The target is a toxin from Jannaschia aquimarina, possibly a single domain of it.

Target sequence: MGERWTLTQRAEGDLADIWRFGVRKWSIEQADRYQDAILDVLDMLGRHPGIAPRRDHLLPGLRAFPHASHVIFYRATDPDRGGIEILRIGHGRQDWSALIR

Starting nanobody, numbered sequentially along the chain: QVQLVESGGGLVQAGGSLRLSCTASGRTDDIRYAAWFRQAPGKEREFLATVLNSGGSTYYMDSVKGRFTISRDKGKNTVYLQMDSLKPEDTAVYYCTAGLKPRSRSDYWGQGTQVTVSS

Structure prediction before any mutation:
């Protein structure tokens, strides 16, 4: 059983930062629940890459899926198998063009 | 290990409403999200809406936002698609799907239910 999604180094850092912020702001339990929810979204997007709208003006092939206060930025890596690469996980109020660069 | 059965399809006049149901059985505790898709003749299967298990967050395609509502009754292991203001272009076979943990490559899909909207 293989993952249908991968994280860039920047996205791995984003996910870790989100978890650490959640621990500091709320609790370990709440941070873990939020991370599990993000991972479930990644699984869904990997299985169905076309769910999120395209944001080609930011980066060709880029898609952005909003989840709670964050946005997951990804692109398809294998259109025949449905794999995706997660480029960034940013806050919804961030400047998206600066985040993607 | 999960079986999905759709129901509630049928013939309805334009402007009418239908409620589709998707009932899950088997090892349903591992379901992490459910979604509705549809496929009209000669077209590719189209995503419509999804609901996440954690927190109950929902997401919709723009073409159905405001007309369709996805919801879940966890006690009955059932996901609903309430379809209002139906149009002839909504005519399609509607499918539900579910994603499970541990993460597997297999999606679970129902058999589909026909929705026909007459003008």

All structures and binding outcomes here are computer predictions rather than measurements.

Trial 1 makes the nanobody mutation Tyr33→His in CDR1, which is expected to reduce affinity sharply. The tyrosine rests against the target's helical Met44, and with histidine no reliable binding mode emerges. The smaller, more polar ring probably covers the methionine less well.

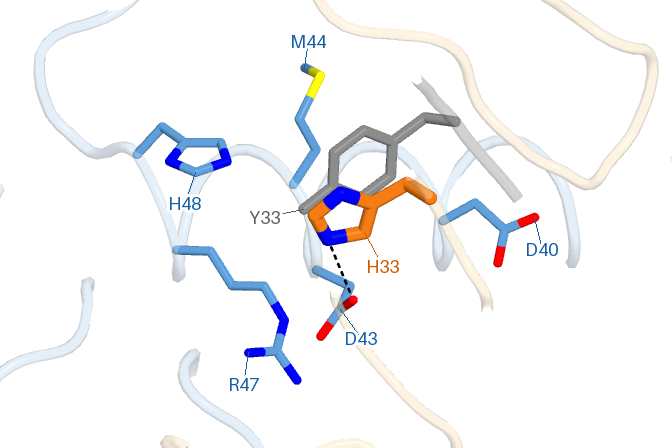
Tyr33→His near the target's Met44 and Arg47, with the old side chain gray, the new one orange and target residues blue. Only one of the repeated predictions is pictured each time, with dashes for its possible hydrogen bonds; the description keeps to bonds found in a majority of the models.

Trial 2 tests Arg32→Gly, also in CDR1, and a large gain in affinity is expected. Arginine lies against the target's Asp40, which glycine hardly reaches. In CDR3, Lys101 now leans on Asp40 and Arg103 forms a salt bridge with the target's Asp36, so the mutation may give that loop better access to the acidic helix. This variant becomes the current lead.

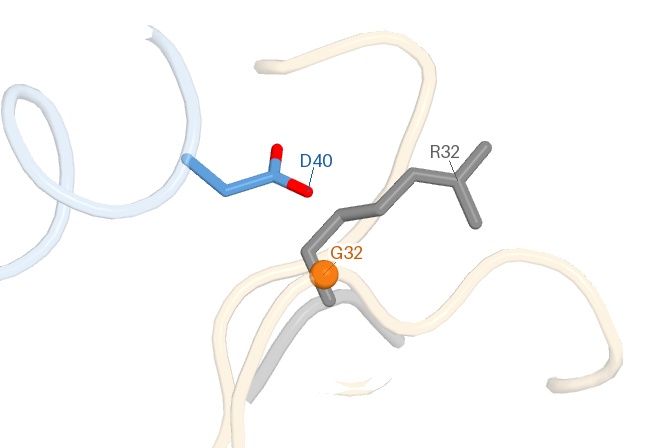
Arg32→Gly beside the target's Asp40.

Trial 3 combines Tyr33→Thr with Thr97→Val and Ser104→Thr in CDR3. Expected affinity falls steeply. The lead's Tyr33 covers the target's Met44 and Arg47, Ser104 makes a backbone hydrogen bond to Arg47, and Thr97 grazes the target's His48. The variant cannot be placed with confidence. Losing the ring is a plausible cause, though it is not isolated here.

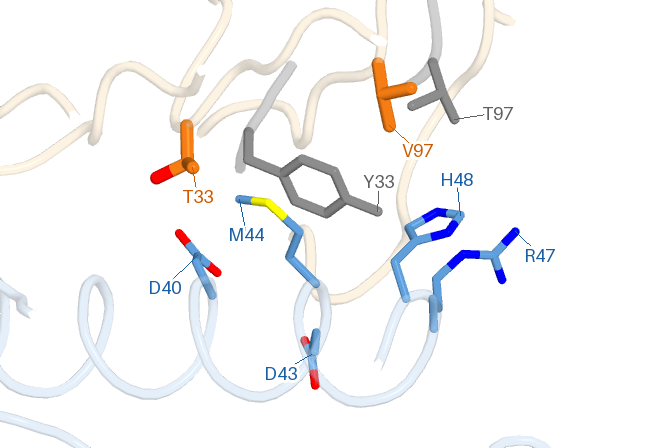
Tyr33→Thr and Thr97→Val, with the target's Met44, Arg47 and His48.

In trial 4, the CDR3 mutation Asp107→Glu is expected to reduce affinity greatly. Aspartate forms salt bridges with the target's Arg4 and Arg47, whereas glutamate lies along Arg47 and hydrogen-bonds to His48. Despite new hydrogen bonds to Arg47 elsewhere, Lys101 and Arg103 lose their bridges to the target's Asp36. The extra methylene seems to upset this lead's network of charge pairs.

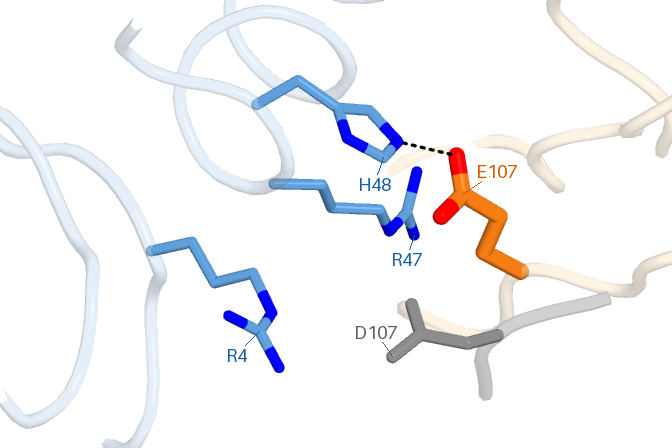
Asp107→Glu among the target's Arg4, Arg47 and His48.

Trial 5 introduces Arg103→Val, Ser106→Arg and Asp107→Glu, with a large expected reduction in affinity. Arg103 pairs with the target's Asp36 and Asp40 and lies over Leu39 and Asp43, while the short, neutral valine holds no lasting contact. Arg106 gives up serine's backbone hydrogen bond to the target's Arg47. Since Glu107 alone is costly in this lead, the effect of the other two is uncertain.

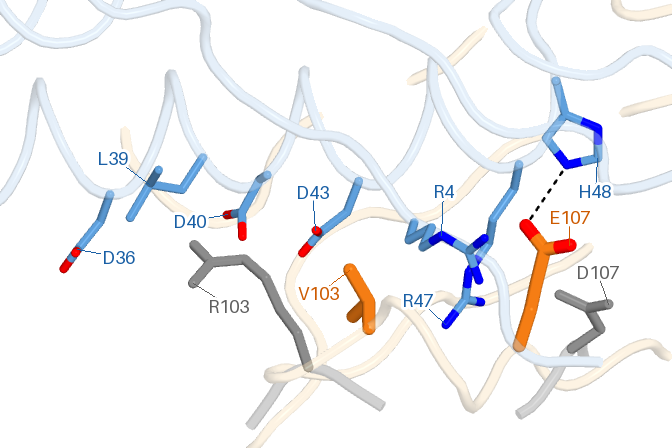
Arg103→Val and Asp107→Glu, with the target's Asp36, Asp40, Arg47 and His48.

Trial 6 tries Tyr33→Leu, which is expected to reduce affinity heavily. Tyrosine's contacts with the target's Met44 and Arg47 give way to an unresolved complex. Hydrophobicity alone appears insufficient, and the site may need tyrosine's broad ring, its hydroxyl or both.

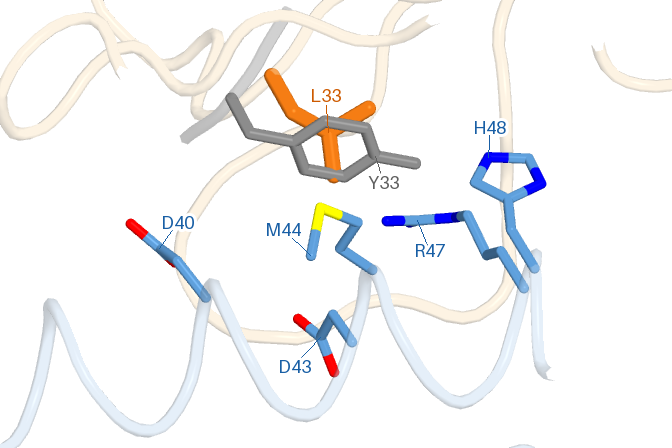
Tyr33→Leu near the target's Met44 and Arg47.

Trial 7 brings together Ser57→Thr in CDR2, Arg105→Pro and Asp107→Glu. Affinity is expected to drop substantially. Threonine, like serine, only brushes the target's His67. Proline removes a like-charge approach to the target's Arg4, but also arginine's contact with Met1 and hydrogen bonds to Gly2 and Arg4. The nanobody shifts, and both Arg103 and position 107 lose their salt bridges, which may account for the decline.

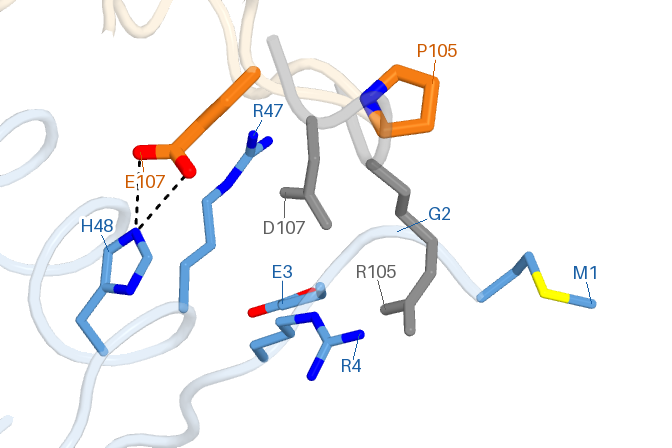
Arg105→Pro and Asp107→Glu, with the target's Met1, Gly2, Arg4 and Arg47.

For trial 8, the mutations are Tyr33→Met, Leu52→Ala in CDR2 and Ser106→Ile, and much lower affinity is expected. No dependable complex is modelled. In the lead, Leu52 touches the target's Val41 and His67, and Ser106 makes a backbone hydrogen bond to Arg47. Any of the three could contribute, but the result matches the other replacements of Tyr33.

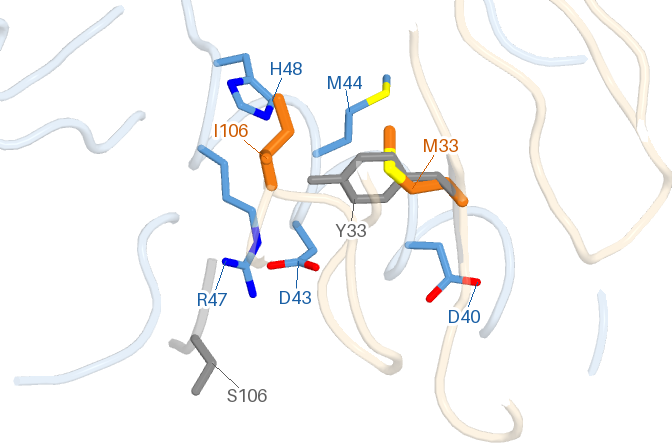
Tyr33→Met and Ser106→Ile laid onto the earlier design's pose, near the target's Met44 and Arg47.

Trial 9 applies Lys101→Gly, Arg105→Ser and Asp107→Glu, which together are expected to reduce affinity. Glycine forfeits lysine's salt bridges to the target's Asp36 and Asp40, serine lets go of the target's N-terminus, and Arg103 loses its bridges too. The decline is milder than with Glu107 alone, which the contacts do not explain.

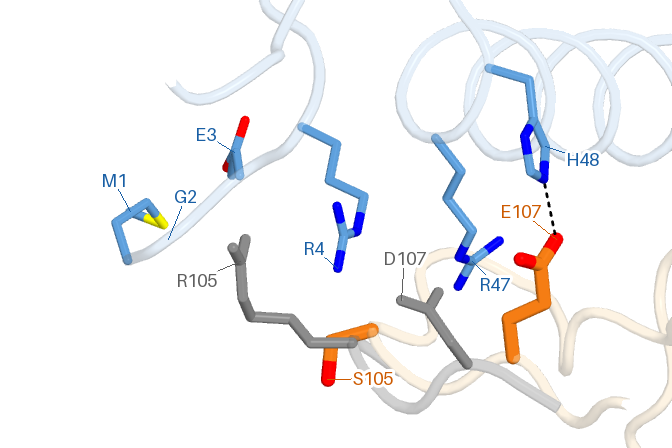
Arg105→Ser and Asp107→Glu, with the target's Met1, Gly2, Arg4 and Arg47.

Trial 10 changes CDR2 through Leu52→Phe, Ser54→Ile and Ser57→Thr. The set is expected to enhance affinity. Phenylalanine keeps leucine's contacts with the target's Val41 and His67 and extends to Asp40, Met44 and Phe65, spanning helix and strand. Isoleucine settles against the target's Arg33, Asp36 and Ala37, where serine made little contact, and threonine sits more closely on His67. Greater burial of nonpolar surface is the likely benefit, though no single mutation can be credited. All three carry forward as the current lead.

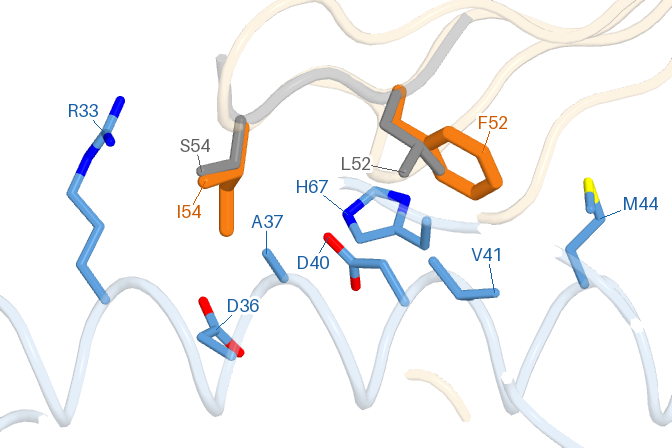
Leu52→Phe and Ser54→Ile, with the target's Arg33, Ala37, Val41, Met44 and His67.

Trial 11 makes Gly32→Arg, Ile54→Pro and Arg103→Ile, and the expected result is a severe loss of affinity. Arg32 gains a salt bridge to the target's Asp40. However, proline abandons isoleucine's patch on the helix, and Ile103 touches only the target's Asp43, giving up the bridges to Asp36 and Asp40. These losses apparently outweigh the new pair.

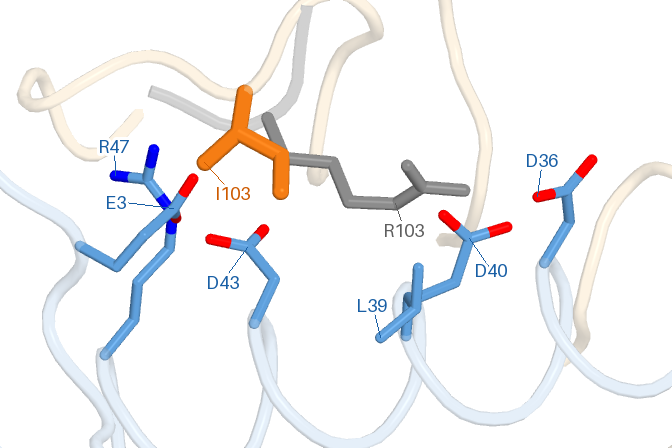
Arg103→Ile, with the target's Asp36, Leu39, Asp40 and Asp43.

Trial 12 joins Gly32→Arg to Gly55→Leu in CDR2 and Leu100→Thr in CDR3. Enhanced affinity is expected. Leucine reaches the target's Tyr34 and Ala37, extending the nonpolar cover of the helix, and Thr100 makes a backbone hydrogen bond to Arg47 where Leu100 had no stable contact. Arg32 bridges to the target's Asp40 while Lys101 loses its salt bridges. The nanobody's Tyr33, Ile54 and Thr57 also gain hydrogen bonds. Arginine's return suggests that the preference at position 32 depends on its surroundings, although its own effect is not isolated. This becomes the current lead.

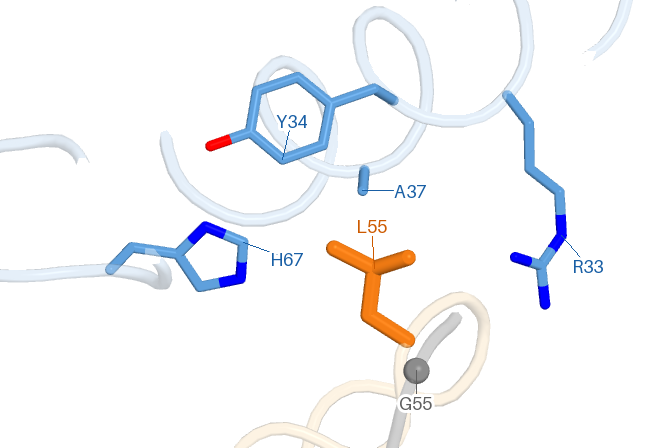
Gly55→Leu beside the target's Arg33, Tyr34 and Ala37.

With Arg105→Pro, Ser106→Arg and Asp107→Glu, trial 13 is expected to leave affinity about unchanged. Proline preserves the backbone hydrogen bond to the target's Arg47, so arginine's side chain seems dispensable here. Ser106's hydrogen bond to the target's Arg4 and the salt bridges of Asp107 and Arg103 disappear, while Tyr59 regains contact with the target's Ile51. The lead stays.

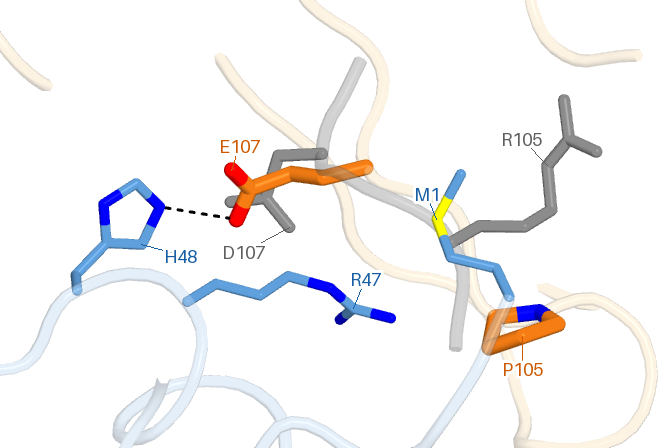
Asp107→Glu and Arg105→Pro, with the target's Met1, Arg47 and His48.

Trial 14 tests Asp107→Glu alone, and no appreciable change in affinity is expected. Glutamate loses the salt bridge to the target's Arg47 but still lies against it and keeps the hydrogen bond to His48. Unlike in trial 4, Asp107 has no bridge to the target's Arg4 to lose, and the larger CDR2 interface may make charge pairs less important. Aspartate is retained.

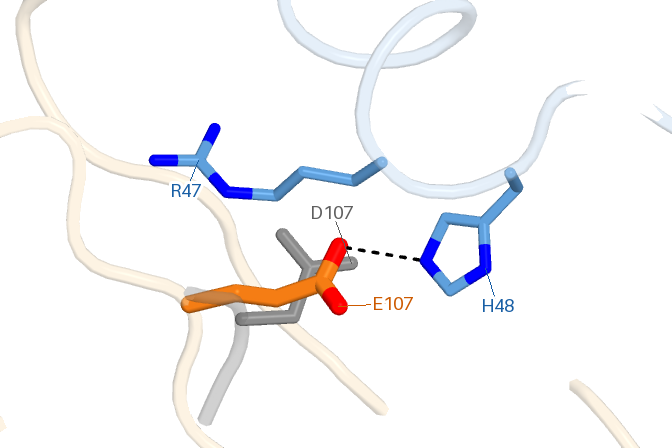
Asp107→Glu next to the target's Arg47 and His48.

In trial 15, Arg103→Leu, Ser104→Pro and Arg105→Gly are expected to keep affinity roughly level. Leucine drops the salt bridges to the target's Asp40 and Asp43, proline meets Gly2, and glycine maintains the backbone hydrogen bond to Arg47. Asp107 loses its bridge as well. This tolerance again suggests reduced reliance on CDR3 charges, and the lead is unchanged.

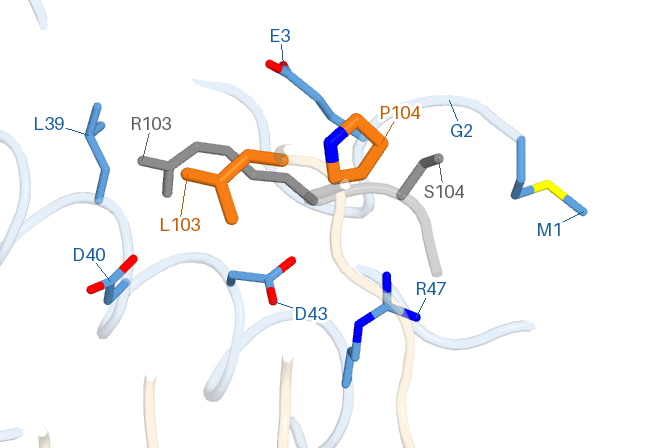
Arg103→Leu and Ser104→Pro, with the target's Gly2, Asp40 and Asp43.

Trial 16 makes Leu55→Phe, which is expected to reduce affinity. The ring keeps leucine's contacts with the target's Tyr34 and Ala37 and adds Arg33. Yet Phe52 and Thr57 lose their links to the target's His67, and Ile54 no longer lies against Arg33, suggesting that the extra bulk displaces its neighbors.

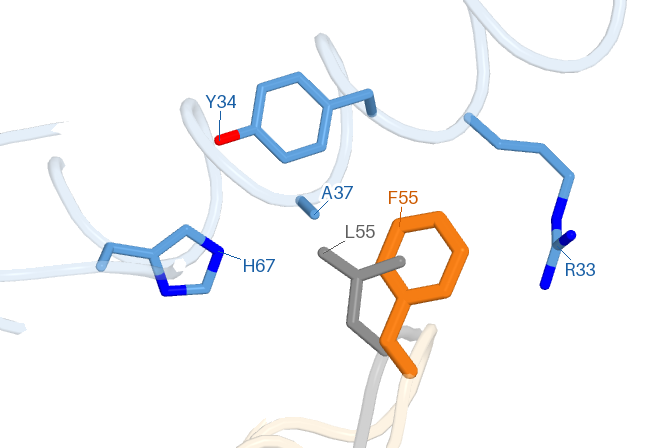
Leu55→Phe, with the target's Arg33, Tyr34, Ala37 and His67.

The best design overall comes from trial 12 and is expected to have far higher affinity than the start, with a confidently modelled interface. It carries Leu52→Phe, Ser54→Ile, Gly55→Leu, Ser57→Thr and Leu100→Thr, with position 32 back to arginine.

Final sequence: QVQLVESGGGLVQAGGSLRLSCTASGRTDDIRYAAWFRQAPGKEREFLATVFNILGTTYYMDSVKGRFTISRDKGKNTVYLQMDSLKPEDTAVYYCTAGTKPRSRSDYWGQGTQVTVSS

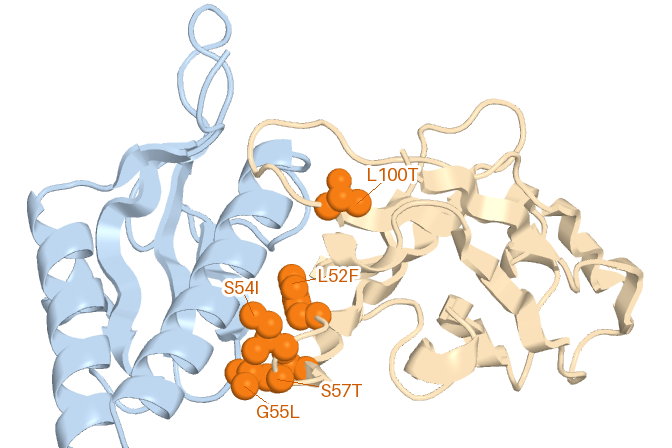
The whole final complex, with the target pale blue, the nanobody pale orange and side chains that differ from the start as orange spheres.

The predictions favor a binder that covers the target's helix and neighboring strand with well-fitted, largely nonpolar side chains. The nanobody's Tyr33 belongs over the target's Met44, hydrogen-bonding to Arg47. In CDR2, the favored combination is an aromatic at 52 across the target's Val41, Met44 and Phe65, branched aliphatics at 54 and 55 around Ala37, and threonine at 57 toward His67. The nanobody's Tyr59 against the target's Phe65 and Pro66, and framework aromatics Phe37, Phe47 and Trp109 against His48 and Ile51, complete the surface, though none was varied.

On the polar side, the modelled interface places positive charge from binder positions 32 and 103 at the target's Asp40 and Asp43, backbone hydrogen bonds from CDR3 at Arg47, and an acid from 107 at Arg47 and His48. The CDR3 side chains appear more forgiving once CDR2 is filled out. The predictions argue against replacing Tyr33, enlarging Leu55 to phenylalanine, removing Ile54 and Arg103 together, or disturbing the CDR3 salt bridges while the CDR2 interface is still small.